Engineer: Near the end of the target sits a phenylalanine whose backbone forms a hydrogen bond with a binder tyrosine. The target is an RluA family pseudouridine synthase from Balneolaceae, possibly just one domain of it, and the design is an 85-residue minibinder.

The target sequence is: MEHTETDPDIPIVYEDRHLLIIDKPHNLLSQEDHTGDADVLRLCKEYLNKQSSASGGSYLGLVQRLDRPVGGLMVLAKDSATARSLSKQISDRLVQKTYLAVVYGSPPANGVLTHYLLKDQQKNVVETASEKNKNAKKAVLSFAKLLEVDHLSLLSIHLQTGRPHQIRVQLSEEGYPIWGDYKYGTQNKPDGRTIALRASELIFKHPKTQKEMHFELPPPEEHPWNRFSN

The starting binder is: SVRPVEDPEVMALLLASALRYHLYRTKNPDFREVLDQVQEITERGGGSVEARAELRRILRRQARNQSDASLRRQYEAAEEVVAAQ

Predicted starting complex, target first:
Amino acid sequence: MEHTETDPDIPIVYEDRHLLIIDKPHNLLSQEDHTGDADVLRLCKEYLNKQSSASGGSYLGLVQRLDRPVGGLMVLAKDSATARSLSKQISDRLVQKTYLAVVYGSPPANGVLTHYLLKDQQKNVVETASEKNKNAKKAVLSFAKLLEVDHLSLLSIHLQTGRPHQIRVQLSEEGYPIWGDYKYGTQNKPDGRTIALRASELIFKHPKTQKEMHFELPPPEEHPWNRFSN
Amino acid sequence: SVRPVEDPEVMALLLASALRYHLYRTKNPDFREVLDQVQEITERGGGSVEARAELRRILRRQARNQSDASLRRQYEAAEEVVAAQ
């Protein structure tokens, strides 16, 4: 079976009867698109089918997506009731999701960014627009600067909204583009590499037990993240 | 333009995430280094009583849930520094 030799390995962070939490690799689609390239849903369904002797594919639902170049924590639902529960928590803003990013420049120690975002479907590009534009969607994020080394800053980011490309666009608009971002940053061409943006923390209520679930990832060790190591 | 963070729960989550990053990246977890970083982070995040109270609650919970004794002690030490502010 040829395809699995080129597919990325997806680390499993936690699994039970209802939930699958993964560490999504950078440069992996969350779900299938027109390219036919590998995606989280297909690979994770293959994993689940190998863990079970039952025929007839396993249910697996996405409740949120990460952009292809973005890595980190994702929660996946192993049944439809779980998917509905998580989707409601997301809609009610009860899921806490924190990102780490390396950006160019020297942003303030902390801040809130509010923009109105308009997606160009043909170009798969997001732009800021006037609040008065009826097609634009409000986007709000908060951040704290953890460290600054030379021309780079490490940020912790909390999203109040989840718009496509939100973090990348909002930071670029304010003059702090994410390192490696080929679409919204200073790079002129895609290089197939990652951007320095990861979903690093995830907190939500377990759909069945109602217990607080808390997942964290250590910071990456590669460039540019290693600029912020001791 | 950038506006200050005013929601104490949001501020506490950002500070807790920042602190966790520093605890993971400290290869020699000197107790003094942890305390200095906690103090700097809380000073940068604004000094609101509500934000610090929420941060302390988060740190206590993380300490209780941590099975690694060294990391648990660091969370406890960080909570104590925030409490002394």

Analyst: That is the target's Phe228, at a site made largely of strands and neighbouring loops. The binder meets it mainly with its N-terminal loop and first helix. All structures and changes in binding here are computed, not measured.

Engineer: The first step pairs Tyr21Pro with Thr26Glu in the binder. What happens?

Analyst: The pair is predicted to weaken binding severely. Tyr21, in the first helix, is the residue bonded to Phe228, and it also rests on the target's Leu146, Leu154 and Pro219. Thr26, in a loop, has no lasting contact. The mutant has no reliable pose. Proline removes the ring and tends to disrupt helices, but this step cannot separate the mutations.

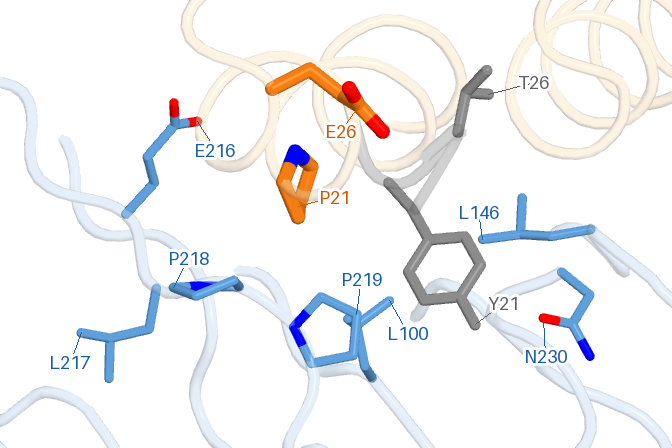
Tyr21Pro and Thr26Glu with target Leu146, Glu216 and Pro219, showing old side chains in gray, new ones in orange and target residues in blue. The close-ups each come from a single predicted structure, whose polar contacts are dashed; the description keeps to bonds found in a majority of the models.

Engineer: Back on the starting design, what about Val5Arg with Arg25Ile?

Analyst: Affinity is expected to fall sharply. The binder's Val5, in the N-terminal loop, lies against the target's Asn110, Gly111 and Val112, while Arg25 in the first helix only grazes Ser229 and Asn230. Again the mutant cannot be placed with confidence. A long, charged arginine may suit valine's spot poorly, though either mutation could be responsible.

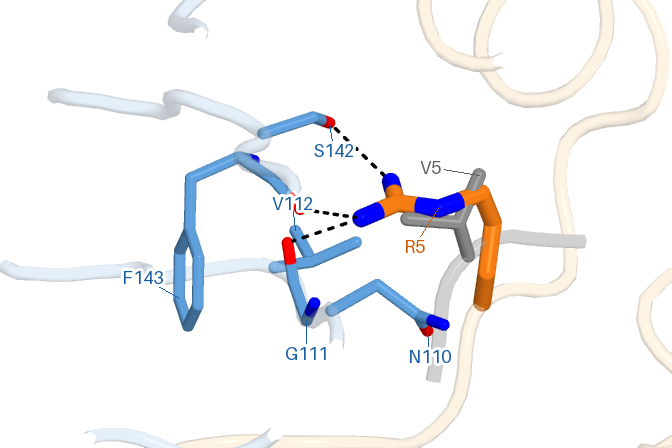
Val5Arg with target Asn110, Gly111 and Val112.

Engineer: And Val5Leu together with Tyr75His?

Analyst: Predicted binding stays about level, so the baseline remains the starting design. Leucine keeps valine's partners and also reaches the target's Ser142. In the fourth helix, His75 gives up tyrosine's faint touch on Glu216. Among other shifts, the binder's Tyr21 gains the target's Leu100 and loses its bond to Phe228. Another aliphatic residue seems tolerable at position 5, at least in this pairing.

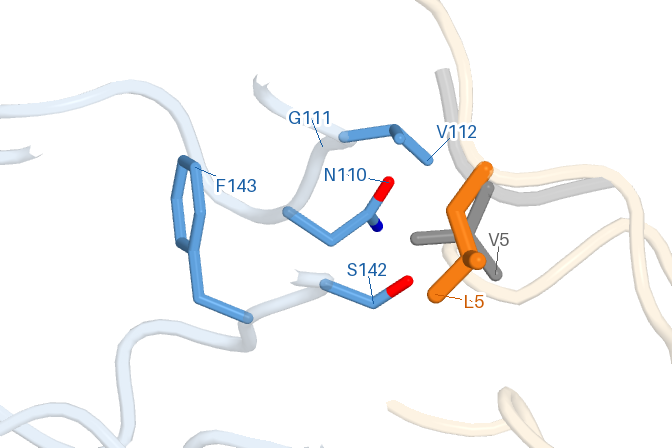
Val5Leu with target Asn110, Val112 and Ser142.

Engineer: What does Val5Phe do alone?

Analyst: It is predicted to weaken binding. Valine's fit against the target's Asn110 to Val112 gives way to an uncertain pose, so there are no new contacts to interpret. My inference is that being hydrophobic is not enough here, and that a rigid ring is harder to accommodate than valine or leucine.

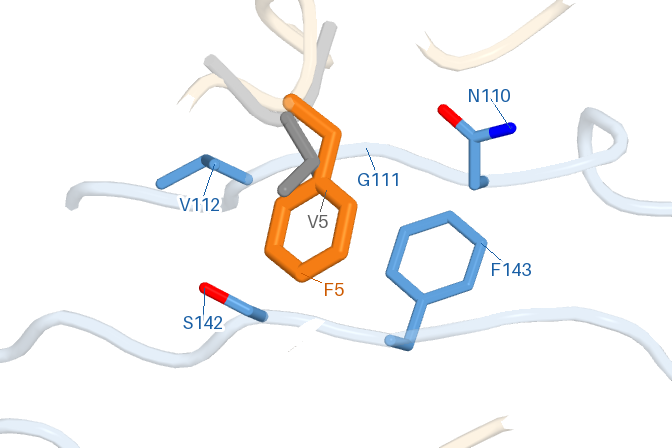
Val5Phe with target Asn110, Gly111 and Val112.

Engineer: How do Lys27Arg and Gln37Arg fare together?

Analyst: They are expected to enhance affinity, and both enter the baseline. Neither original residue holds a steady contact. Now the binder's Arg27, in a loop, forms a salt bridge with the target's Glu216, and Arg37 in the second helix brushes Leu147. The binder's Arg44 also gains a hydrogen bond to the backbone of Leu146. Arginine's broad charged group pairs well with a carboxylate, but neither mutation can take the credit alone.

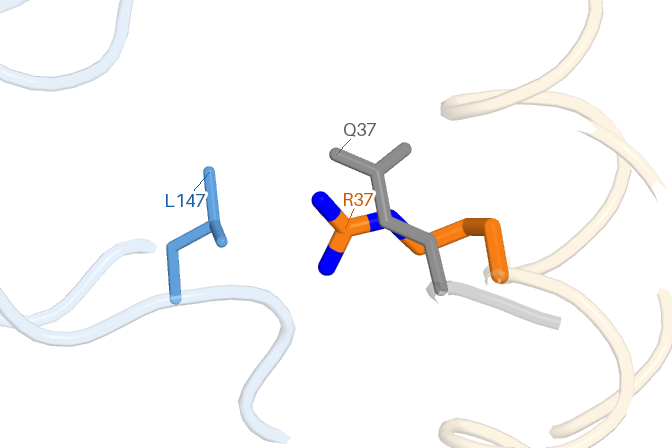
Gln37Arg with target Leu147.

Engineer: On that baseline, what comes of Val10Tyr?

Analyst: The prediction is weaker binding. Val10, in the first helix, just skims the target's Ser142, whereas tyrosine reaches Gln160. Meanwhile the binder's Leu14 loses His158, and Arg44 loses its bond to Leu146. The larger ring may gain its contact by unsettling the helix's fit.

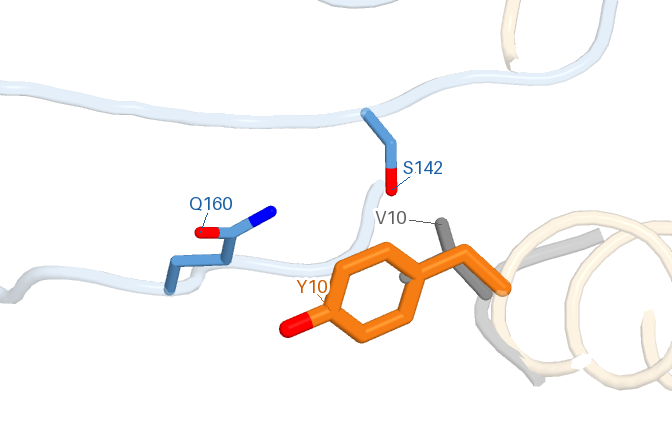
Val10Tyr with target Ser142 and Gln160.

Engineer: Take Arg3Asn with Ser17Asn.

Analyst: This step is expected to reduce affinity. Position 3, in the N-terminal loop, keeps its backbone hydrogen bond with the target's Val112. In the first helix, Ser17 lightly touches Thr98, Ser156, His158 and Glu201, while asparagine presses on Thr98 and hydrogen-bonds to Ser156. Yet the binder's Leu14 again loses His158, and Arg44 loses Leu146. A new hydrogen bond does not guarantee a gain, and the cost could come from either mutation.

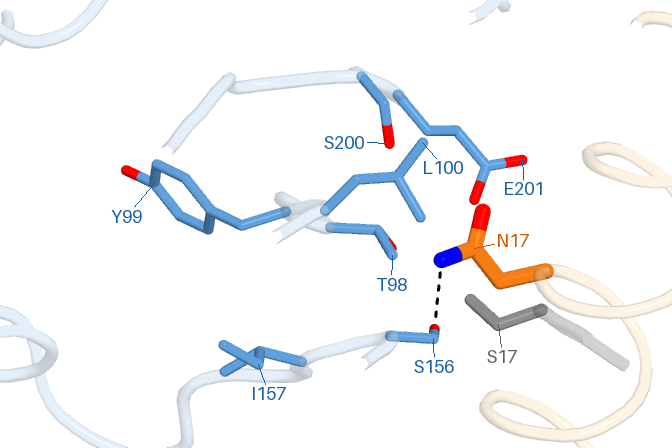
Ser17Asn with target Thr98, Ser156 and Glu201.

Engineer: What about Arg25Gln?

Analyst: Expected affinity is essentially unchanged, and the baseline keeps arginine. The binder trades a glancing contact with the target's Ser229 for an equally light one with Pro219. That suggests a peripheral position where the positive charge matters little.

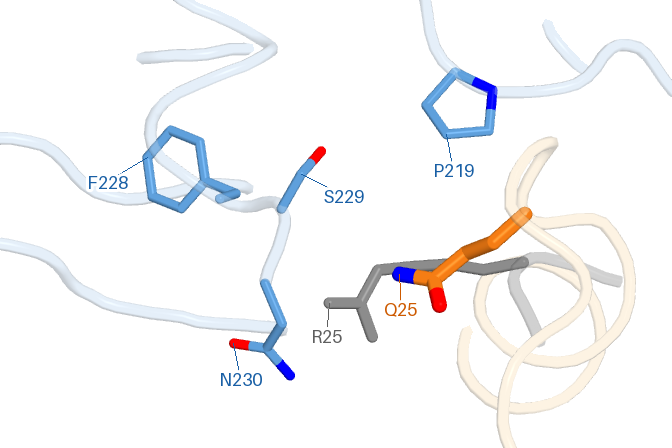
Arg25Gln with target Pro219 and Ser229.

Engineer: And Arg3Gln on its own?

Analyst: It is predicted to strengthen binding, so Gln3 joins the baseline. The backbone hydrogen bond with the target's Val112 is there before and after, and the binder's Arg44 actually loses its bond to Leu146. The contacts do not explain the gain.

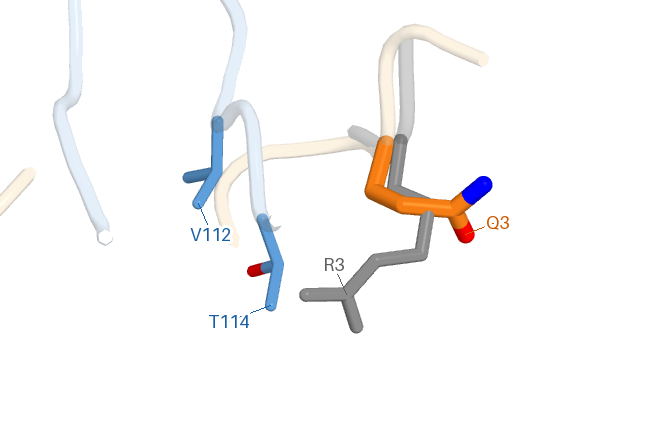
Arg3Gln with target Val112 and Thr114.

Engineer: With Gln3 in place, how does Val10Tyr behave?

Analyst: This time the expected loss of affinity is large. Tyrosine again exchanges valine's light touch on the target's Ser142 for Gln160, and the binder's Tyr24 gains Pro219. Those contacts do not account for such a drop, but both backgrounds favor the small valine over the bulky ring.

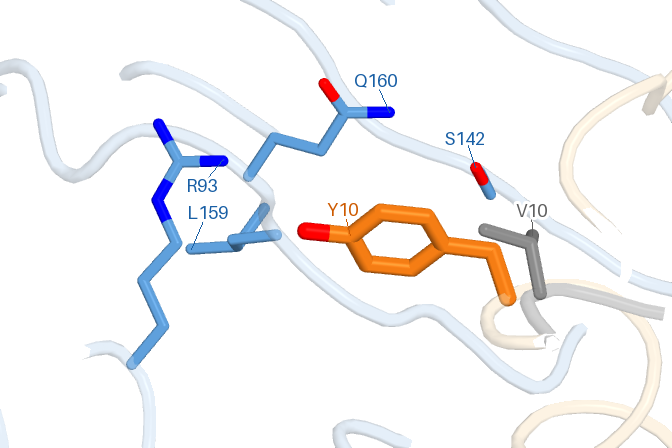
Val10Tyr with target Arg93, Ser142 and Gln160.

Engineer: What does Tyr21Pro do without a partner mutation?

Analyst: It is predicted to weaken binding greatly. In the baseline, Tyr21 covers the target's Leu146, Leu147, Leu154 and Pro219 and bonds to the Phe228 backbone. Proline retains only Pro219. The binder's Ser1 also loses Glu174 and His22 loses Leu147, although Val5, Val10 and Leu13 pick up contacts. So proline alone is enough for a heavy loss, probably by uncovering the leucine patch and distorting the helix.

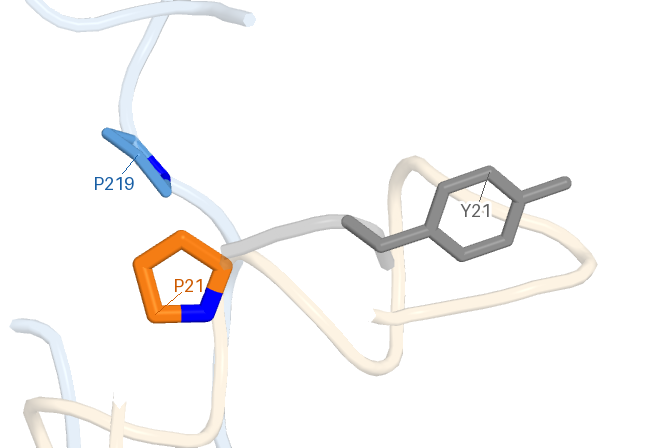
Tyr21Pro with target Pro219, the old binder laid onto the new pose.

Engineer: Returning to position 3, what about Gln3Val?

Analyst: Valine is expected to reduce affinity. The backbone bond with the target's Val112 survives, so the contacts give no reason for it. A short, branched, nonpolar side chain may simply suit this loop less than glutamine does.

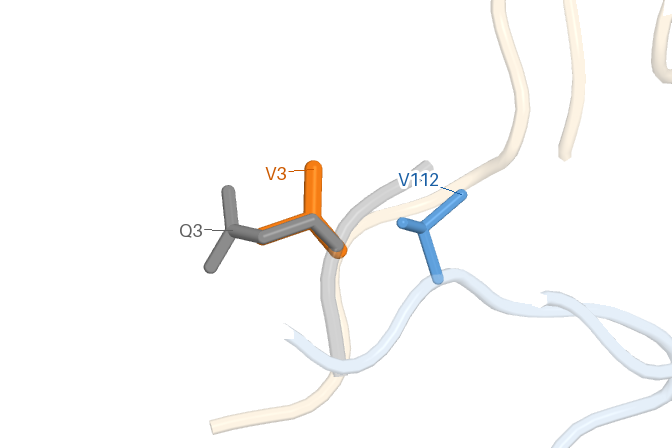
Gln3Val with target Val112.

Engineer: And Gln3Glu?

Analyst: Predicted binding weakens here too. The Val112 bond persists, and the binder's Tyr24 and Arg25 even gain the target's Pro219 and Ser229, respectively. Glutamate is nearly glutamine's shape, which points to its charge. Since glutamine also outdoes arginine and valine, I infer a preference for a neutral, polar side chain, though no contact shows why.

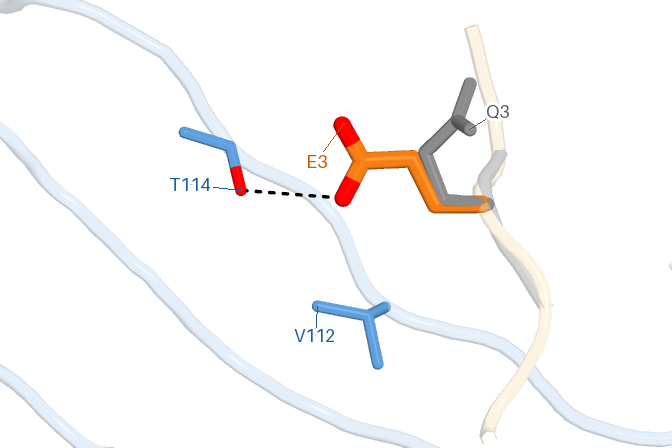
Gln3Glu with target Val112 and Thr114.

Engineer: What follows from Leu14Met?

Analyst: A reduction in affinity is expected. Leu14, in the first helix, sits on the target's strand at Ser142, Phe143 and Ala144. Methionine touches the same residues, and the binder's Arg25 gains Ser229, so the contacts leave the loss unexplained. Branched leucine may fill the space better, or cost less to hold still than flexible methionine.

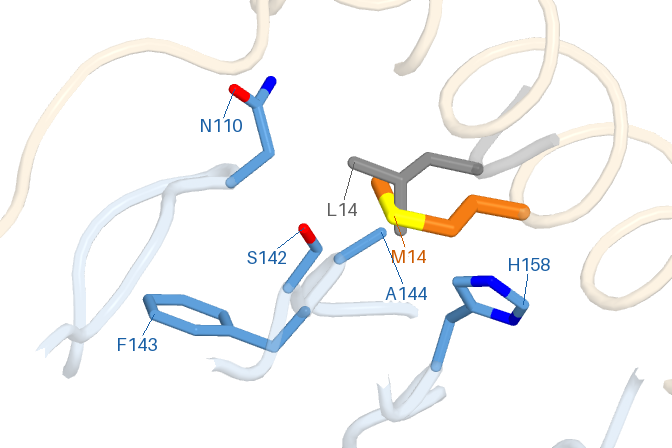
Leu14Met with target Ser142, Phe143 and Ala144.

Engineer: How about Tyr21Trp?

Analyst: Tryptophan is predicted to weaken binding. It keeps the target's Leu154 and Pro219 and reaches Leu100 and Trp225, but gives up Leu146, Leu147 and the Phe228 bond. The binder's Leu13, Tyr24 and Arg25 gain contacts without making up for it. Tyrosine's size seems to match the leucine patch better. I would not blame the missing hydroxyl alone, since that bond also disappears in the Val5Leu and Tyr75His design, with little effect.

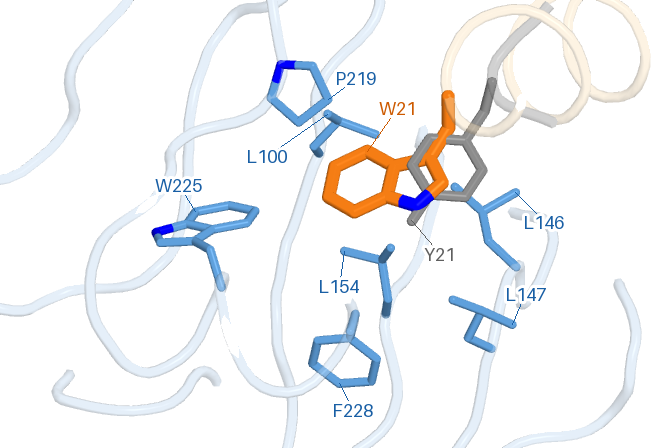
Tyr21Trp with target Leu100, Leu146, Leu154 and Trp225.

Engineer: What does Glu54Ala do?

Analyst: It is expected to enhance affinity, and it is carried forward. Neither side chain at this third-helix position has a stable contact with the target. Elsewhere, the binder's Met11 gains the target's Asn110, Tyr24 gains Pro219 and Arg57 gains Ile203, while His22 loses Leu147. The effect looks indirect: alanine favors helices, and removing a negative charge might free the nearby Arg57 or ease the approach to an acidic surface.

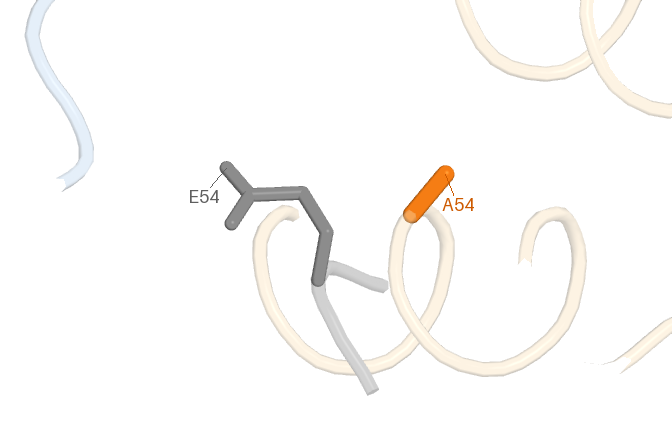
Glu54Ala, with the old binder laid onto the new pose and no target residue close enough to be drawn.

Engineer: Which design comes out best overall?

Analyst: The one carrying Arg3Gln, Lys27Arg, Gln37Arg and Glu54Ala. It is predicted to bind far more strongly than the start, with a confidently modelled interface.

Its sequence is: SVQPVEDPEVMALLLASALRYHLYRTRNPDFREVLDRVQEITERGGGSVEARAALRRILRRQARNQSDASLRRQYEAAEEVVAAQ

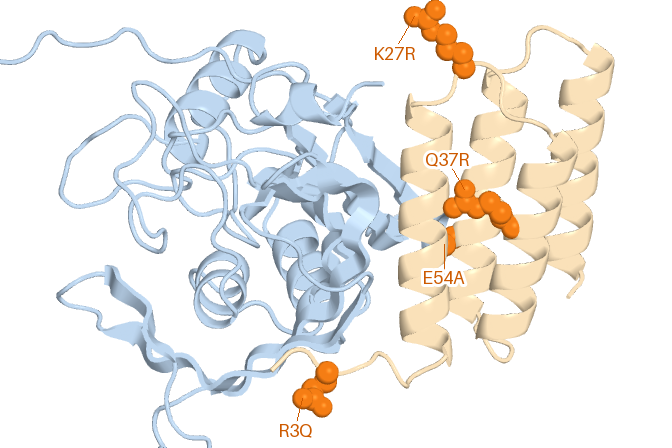
The whole final complex, with the target pale blue, the binder pale orange and side chains that differ from the start as orange spheres.

Engineer: So what does this target want from a binder?

Analyst: The predictions favor an N-terminal loop lying close along the target, with the binder's Ser1 bonded to Glu174, Val2 against Pro108, Leu113 and Phe143, and position 3 pairing its backbone with Val112. Glutamine does best there, and position 5 suits a modest aliphatic side chain. In the first helix they favor a small residue at 10, leucine at 14 over the target's Ser142 to Ala144, and tyrosine at 21 over Leu146, Leu147 and Leu154, with Tyr24 beside Pro218 and Pro219.

The target's acidic residues appear to welcome arginines. In the final model, the binder's Arg20 pairs with Glu201 and Glu216, Arg57 with Glu212, and Arg61 with Glu216. The Arg27 salt bridge and the Phe228 bond are absent there, so neither looks essential. Away from the interface, alanine is preferred to glutamate at 54. The predictions argue against valine or glutamate at 3, bulky rings at 5 and 10, methionine at 14, and tryptophan or especially proline at 21.